# Fitting a minibinder to a Bacillus cereus glycosyltransferase

A protein surface that sets an exposed strand beside a helix poses a mixed chemical problem. The strand offers backbone groups that need well-aligned hydrogen-bond partners, while the helix presents greasy side chains interspersed with charged ones. A binder has to accommodate both in a single pose. Here the target is a glycosyltransferase from Bacillus cereus, possibly just one domain of it, and the binder is a 65-residue miniprotein.

Target sequence: KRWRLHQSLTYHHRGRYIAFLDSDDIWLPHKLKTQLLFMEEMNIAFSYASYSLIDENGNELNREVSAPKSVDYHYLVGNTIIGCLTVMIDREKIPYVEMPSIQPEDTALWLNLLHEGYEAKGIQQVLAKYRIVTNSVSRNKIRAAFRYWKLLREQERLNSVQIFYYFSKYAYHAYKKNKINVVGKTQL

Starting binder sequence: MKKFLLEKANSFSSEKDREKYLEAVEQLDEAIAEARKRGIKVKPDDIPVFFRGKDGANFIAYAEE

Nothing here is measured in the laboratory: both the structures and the effects on binding are computed. Every substitution is made in the binder, and each variant is compared with the running best, initially the starting design.

## The binder's second strand and the loop before it

What happens when I60T puts a smaller, polar side chain on the second strand?

Prediction: The variant ranks about level with the running best and is not kept. The binder's Ile60 rests against the target's Ser8 and Leu9, whereas threonine finds no lasting partner. That small patch of packing appears dispensable.

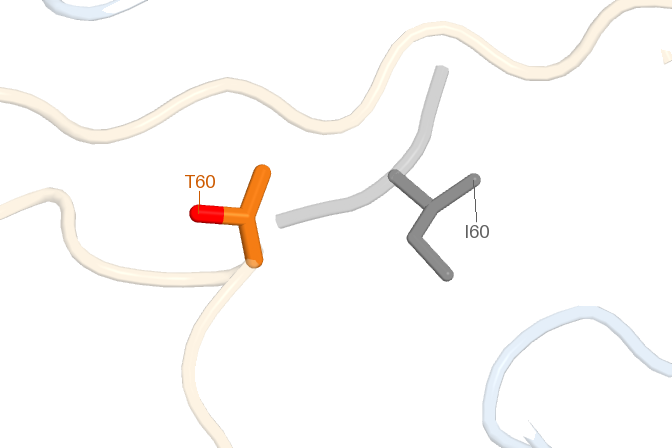
I60T, with the old binder laid onto the new pose, shows the old side chain in gray and the new in orange; target residues, blue in these close-ups, are too distant to be drawn here. Each close-up shows one of several predicted models, with close polar atoms joined by dashes; the text follows the consensus of the predictions, so the two can differ.

Further along that strand, how does Y62Q fare?

Prediction: Predicted affinity is essentially unchanged, and tyrosine stays. Its ring lies against the target's Arg14, while glutamine hydrogen-bonds to that residue's backbone instead. The binder's Ile47 also loses touch with the target's Leu36. The polar contact may roughly offset the lost packing.

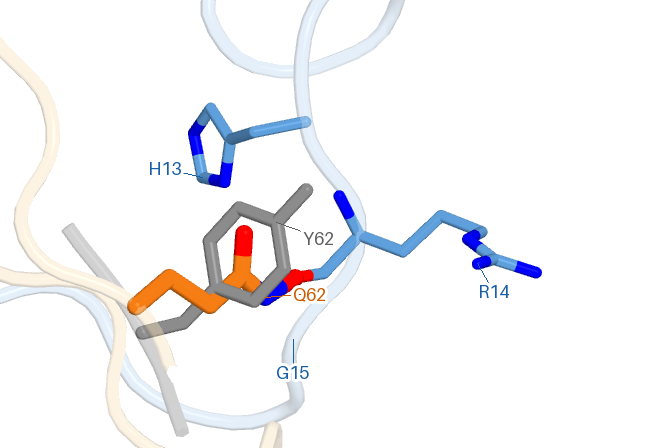
Y62Q is shown with the target's His13, Arg14 and Gly15.

What does K54G do in the preceding loop?

Prediction: The model finds little to choose between the two, so lysine remains. The binder's Lys54 forms a salt bridge with the target's Asp24 and a backbone hydrogen bond to its Ser23. Glycine preserves the backbone bond, and the binder's Lys16 takes over the pairing with Asp24, which may cushion the change. The contact between binder Ile47 and target Leu36 again disappears.

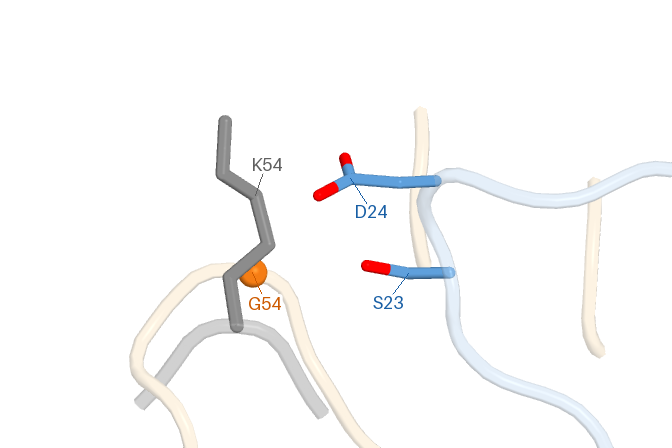
K54G is shown with the target's Ser23 and Asp24.

## The binder's second helix

How does the helix respond to a charge reversal, E34R?

Prediction: This variant comes out far behind in the prediction and is dropped. The binder's Glu34 lies against the target's Lys33 and Leu37; with arginine, the model cannot place the binder with confidence. There are no reliable new contacts to interpret, but an acidic side chain plausibly suits the neighborhood of Lys33 better than another positive charge.

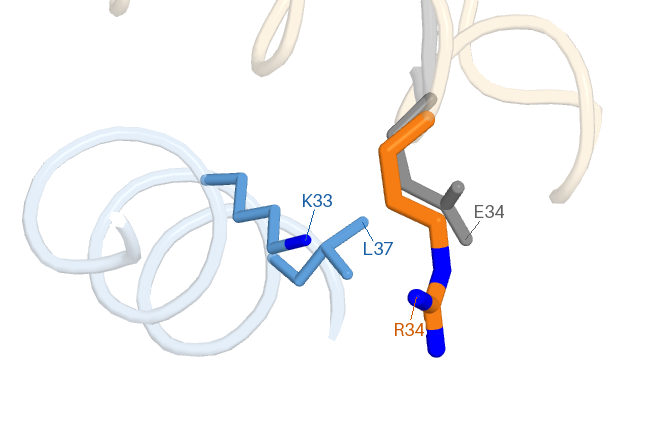
E34R is shown with the target's Lys33 and Leu37.

One turn along, what follows from R38L?

Prediction: Predicted affinity decreases, and arginine is retained. The binder's Arg38 both leans on the target's Leu37 and forms a salt bridge with its Glu41. Leucine reproduces only the packing. Elsewhere, binder Ile47 and Phe50 lose contact with target Leu36 and Leu9, respectively. The missing charge pair is a likely contributor.

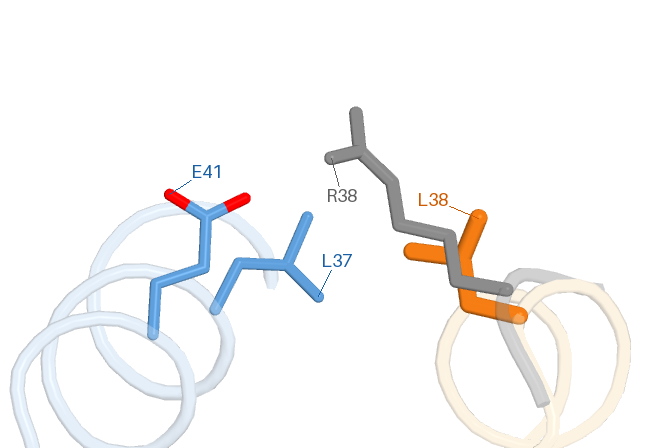
R38L is shown with the target's Leu37 and Glu41.

And if R38G removes that side chain altogether?

Prediction: The variant is less likely to bind, by the model, and is set aside. Glycine gives up the target's Leu37 and Glu41 and only grazes its Lys33. The pose shifts: binder Asp17 loses its hydrogen bond to target Ser23, and binder Lys20 leaves the backbone of target Asp25 and approaches the like-charged Arg131. Glycine's poor helix-forming tendency may add to the cost of losing the salt bridge.

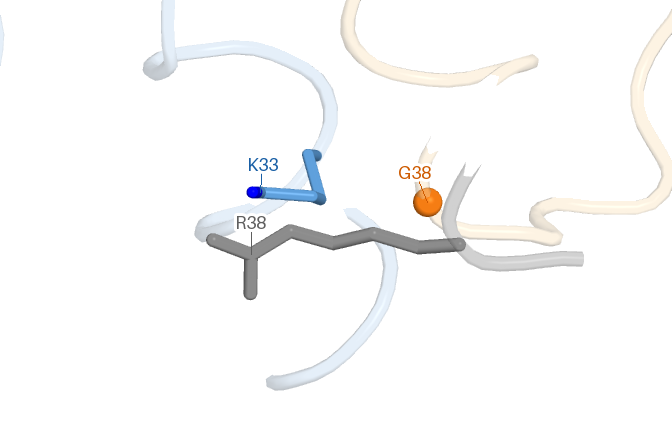
R38G is shown with the target's Lys33, the old binder laid onto the new pose.

What about E30V, nearer the middle of the helix?

Prediction: The ranking hardly moves, and the running best stands. The binder's Glu30 touches the target's His30 and Lys33, making a hydrogen bond with the former and a salt bridge with the latter. Valine sustains none of this, while binder Gln27 trades packing on target Trp27 for Pro29. Exposed polar pairs compete with water, which may explain why these seem to be worth so little.

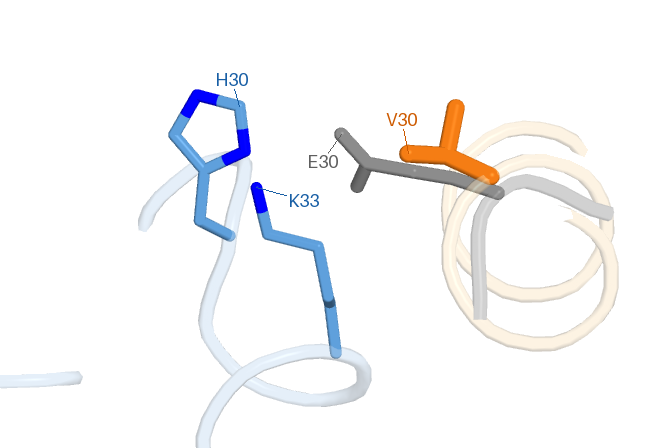
E30V is shown with the target's His30 and Lys33.

How does an aromatic ring fare at position 38, in R38Y?

Prediction: The variant is predicted to bind more weakly, so Arg38 stays. Tyrosine holds on to neither Leu37 nor Glu41 of the target, and the binder's Glu30 loses contacts with target His30 and Lys33. Leucine, glycine and tyrosine differ greatly in shape, yet all forfeit the salt bridge, suggesting that this position needs a positive charge able to reach Glu41.

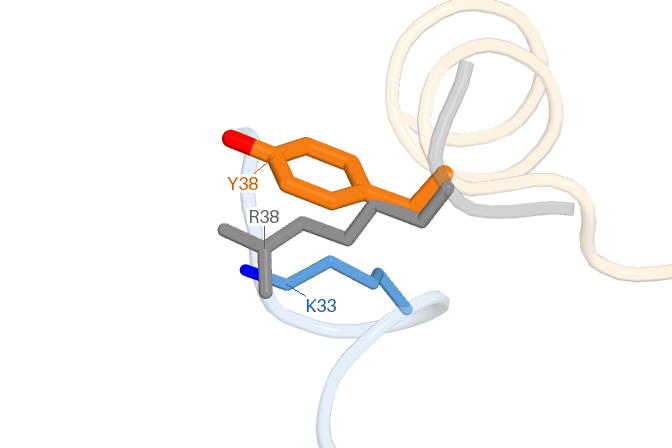
R38Y is shown with the target's Lys33, the old binder laid onto the new pose.

What happens when Q27S exchanges one polar side chain for a shorter one?

Prediction: Predicted affinity decreases sharply, and the substitution is discarded. The binder's Gln27 nestles against the target's Trp27 and Leu32 and hydrogen-bonds to the backbone of its Leu28, Lys31 and Leu32. Serine merely brushes target Pro29 and Leu32, and the binder's Asp17, Lys20 and Glu30 each lose contacts too. Glutamine's reach and its amide, which both donates and accepts hydrogen bonds, probably anchor the helix.

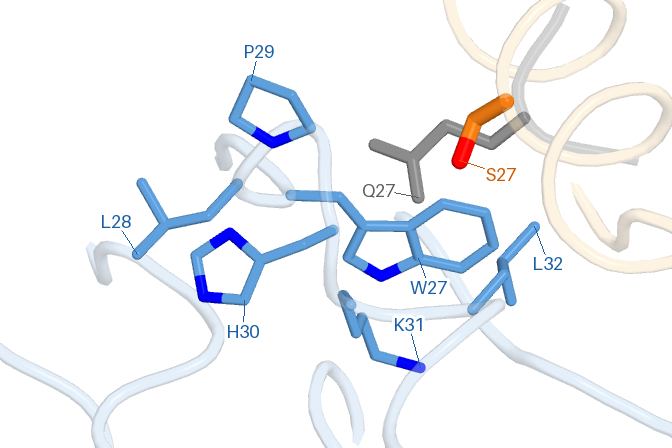
Q27S is shown with the target's stretch from Trp27 to Leu32.

## The binder's first strand and the loop leading into it

What does P48V do within the first strand?

Prediction: It comes out far ahead in the prediction and becomes the running best. The binder's Pro48 sits against the target's Gly15, Tyr17 and Ile18, with a backbone hydrogen bond to Ala19. Valine keeps the Gly15 contact and the Ala19 bond, and adds a backbone bond to Tyr17. Proline has no amide hydrogen to donate, whereas valine has one and favors strand geometry. Better strand pairing therefore seems to outweigh some lost packing, including that of binder Lys20 on target Leu21.

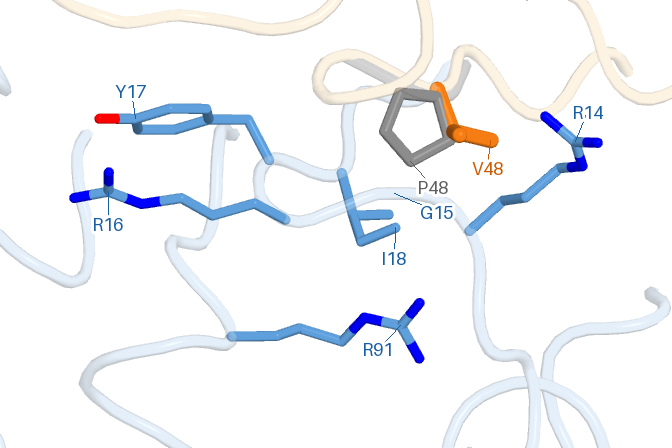
P48V is shown with the target's Arg14 through Ile18 and Arg91.

With Val48 in place, what comes of the neighboring substitution I47L?

Prediction: The variant is predicted to bind more tightly and takes over as the running best. In the preceding design, the binder's Ile47 touches the target's Tyr17; leucine instead meets its Trp3 and Leu36. Binder Phe59 also gains packing on target Ile18, and binder Tyr62 on target Lys1. Leucine has the same volume as isoleucine but branches farther from the backbone, which may fit these hydrophobic partners better.

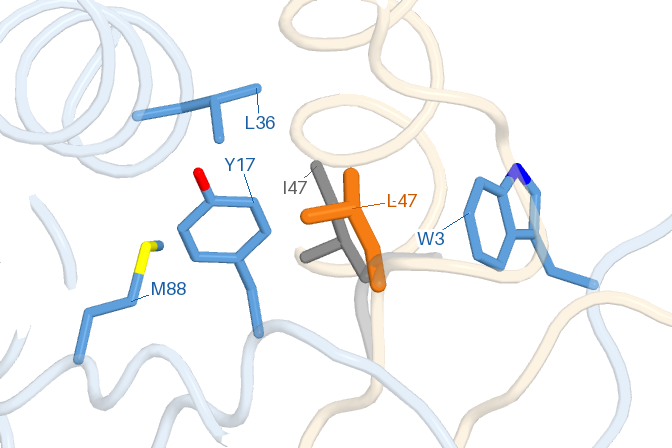
I47L is shown with the target's Trp3, Tyr17, Leu36 and Met88.

On this I47L/P48V background, how does V42L fare in the loop?

Prediction: By the model, it is less likely to bind, and valine is kept. The binder's Val42 fits against the target's Tyr17, Leu36 and Glu40. Leucine loses Glu40, and the pose shifts. Binder Asp45 gains a salt bridge with target Arg14, but binder Phe12 and Tyr21 leave target Leu5, and Tyr21 loses its hydrogen bond to the backbone of target Trp3. The extra bulk may push the binder out of position.

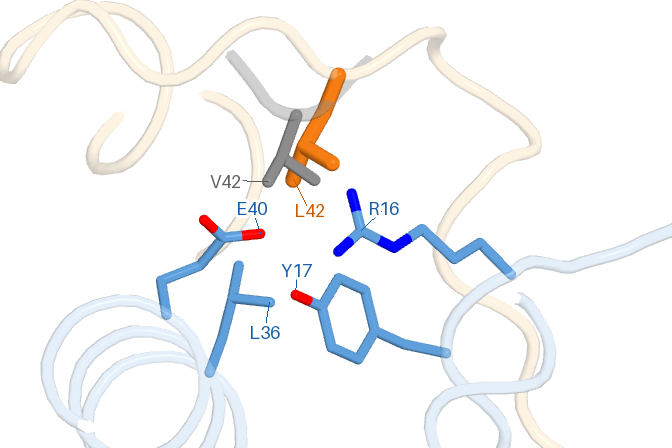
V42L is shown with the target's Arg16, Tyr17, Leu36 and Glu40.

## The helix contact and the middle of the first strand

Back on the second helix, what does a hydrophobic side chain do in E34L?

Prediction: The variant falls far behind in the prediction and is not adopted. Like glutamate, leucine lies against the target's Lys33 and Leu37, so the local contacts do not explain the drop. Farther away, binder Phe12 and Tyr21 again lose their hold on the target's N-terminal strand. Since arginine and leucine both fare poorly here, the negative charge may matter even without a modelled salt bridge.

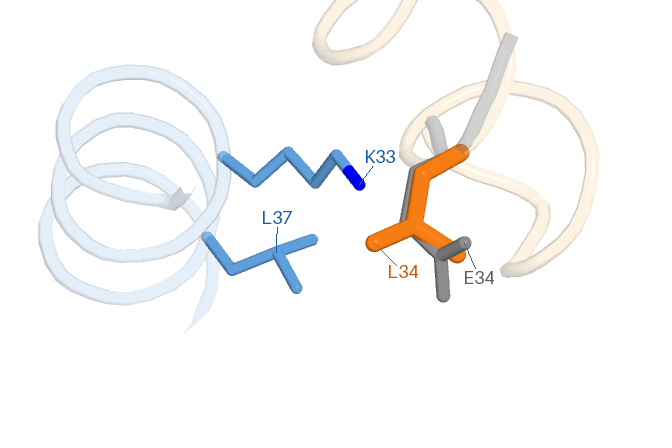
E34L is shown with the target's Lys33 and Leu37.

What follows when F50W enlarges a ring on the first strand?

Prediction: Predicted affinity decreases, leaving the running best in place. The binder's Phe50 rests on the target's Ile18 and Phe20 and pairs through its backbone with Ala19 and Leu21. Tryptophan keeps the backbone bonds and Phe20 but loses Ile18. The pose shifts, and binder Phe12 and Tyr21 release target Leu5. The larger ring seems a poorer fit.

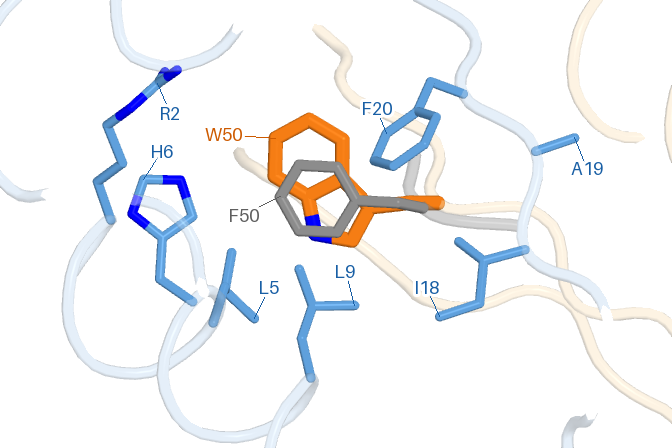
F50W is shown with nearby target residues, including Leu5, Ile18, Ala19 and Phe20.

And what if F50E places a charge there?

Prediction: This variant is expected to bind more weakly, and phenylalanine stays. Glutamate preserves the backbone pairing but abandons the target's Ile18 and Phe20, turning to its Trp3 and Arg4 and hydrogen-bonding to the Arg4 backbone. The pose shifts here too, with the same losses at binder Phe12 and Tyr21. Both replacements give up Ile18, suggesting that phenylalanine's hydrophobic fit matters, although the distant losses recur with unrelated substitutions and may simply mark a fragile part of the model.

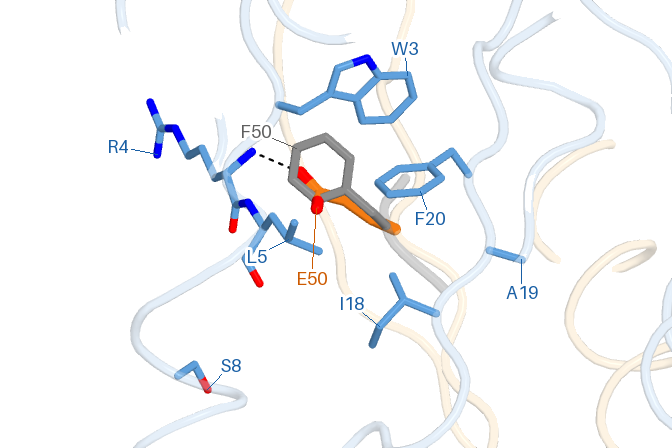
F50E is shown with nearby target residues, including Trp3, Arg4, Ile18 and Phe20.

## The whole interface

The best design overall is I47L/P48V, which comes out far ahead of the starting design in the prediction and has a confidently modelled interface.

Final binder sequence: MKKFLLEKANSFSSEKDREKYLEAVEQLDEAIAEARKRGIKVKPDDLVVFFRGKDGANFIAYAEE

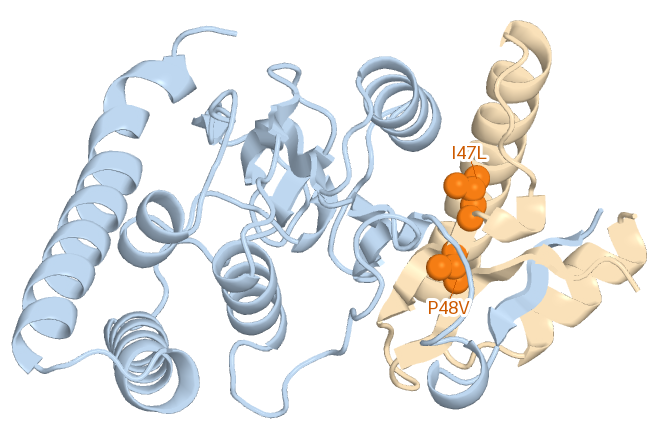
The final complex shows the target in pale blue, the binder in pale orange and the side chains that differ from the start as orange spheres.

What does this target want from a binder? The predictions favor a strand that pairs with the target's backbone from Arg16 to Ser23, with a hydrogen-bond-donating residue such as valine at binder position 48. Around it they favor closely fitted hydrophobic side chains: Leu47 toward the target's Trp3 and Leu36, Phe50 on its Ile18 and Phe20, and a compact Val42 beside its Tyr17. In the final model, the binder's second strand also pairs with the target's N-terminal strand.

On the binder's helix, the predictions favor the long amide of Gln27 against the target's backbone, an acidic Glu34 near the target's Lys33, and a positive Arg38 reaching its Glu41. Binder positions 30, 54, 60 and 62 each tolerate the substitution tried, though only in the starting design. The choices to avoid, by the model, are proline at 48, a short side chain at 27, loss of the native charge at 34 or 38, extra bulk at 42, and a larger ring or an acid at 50.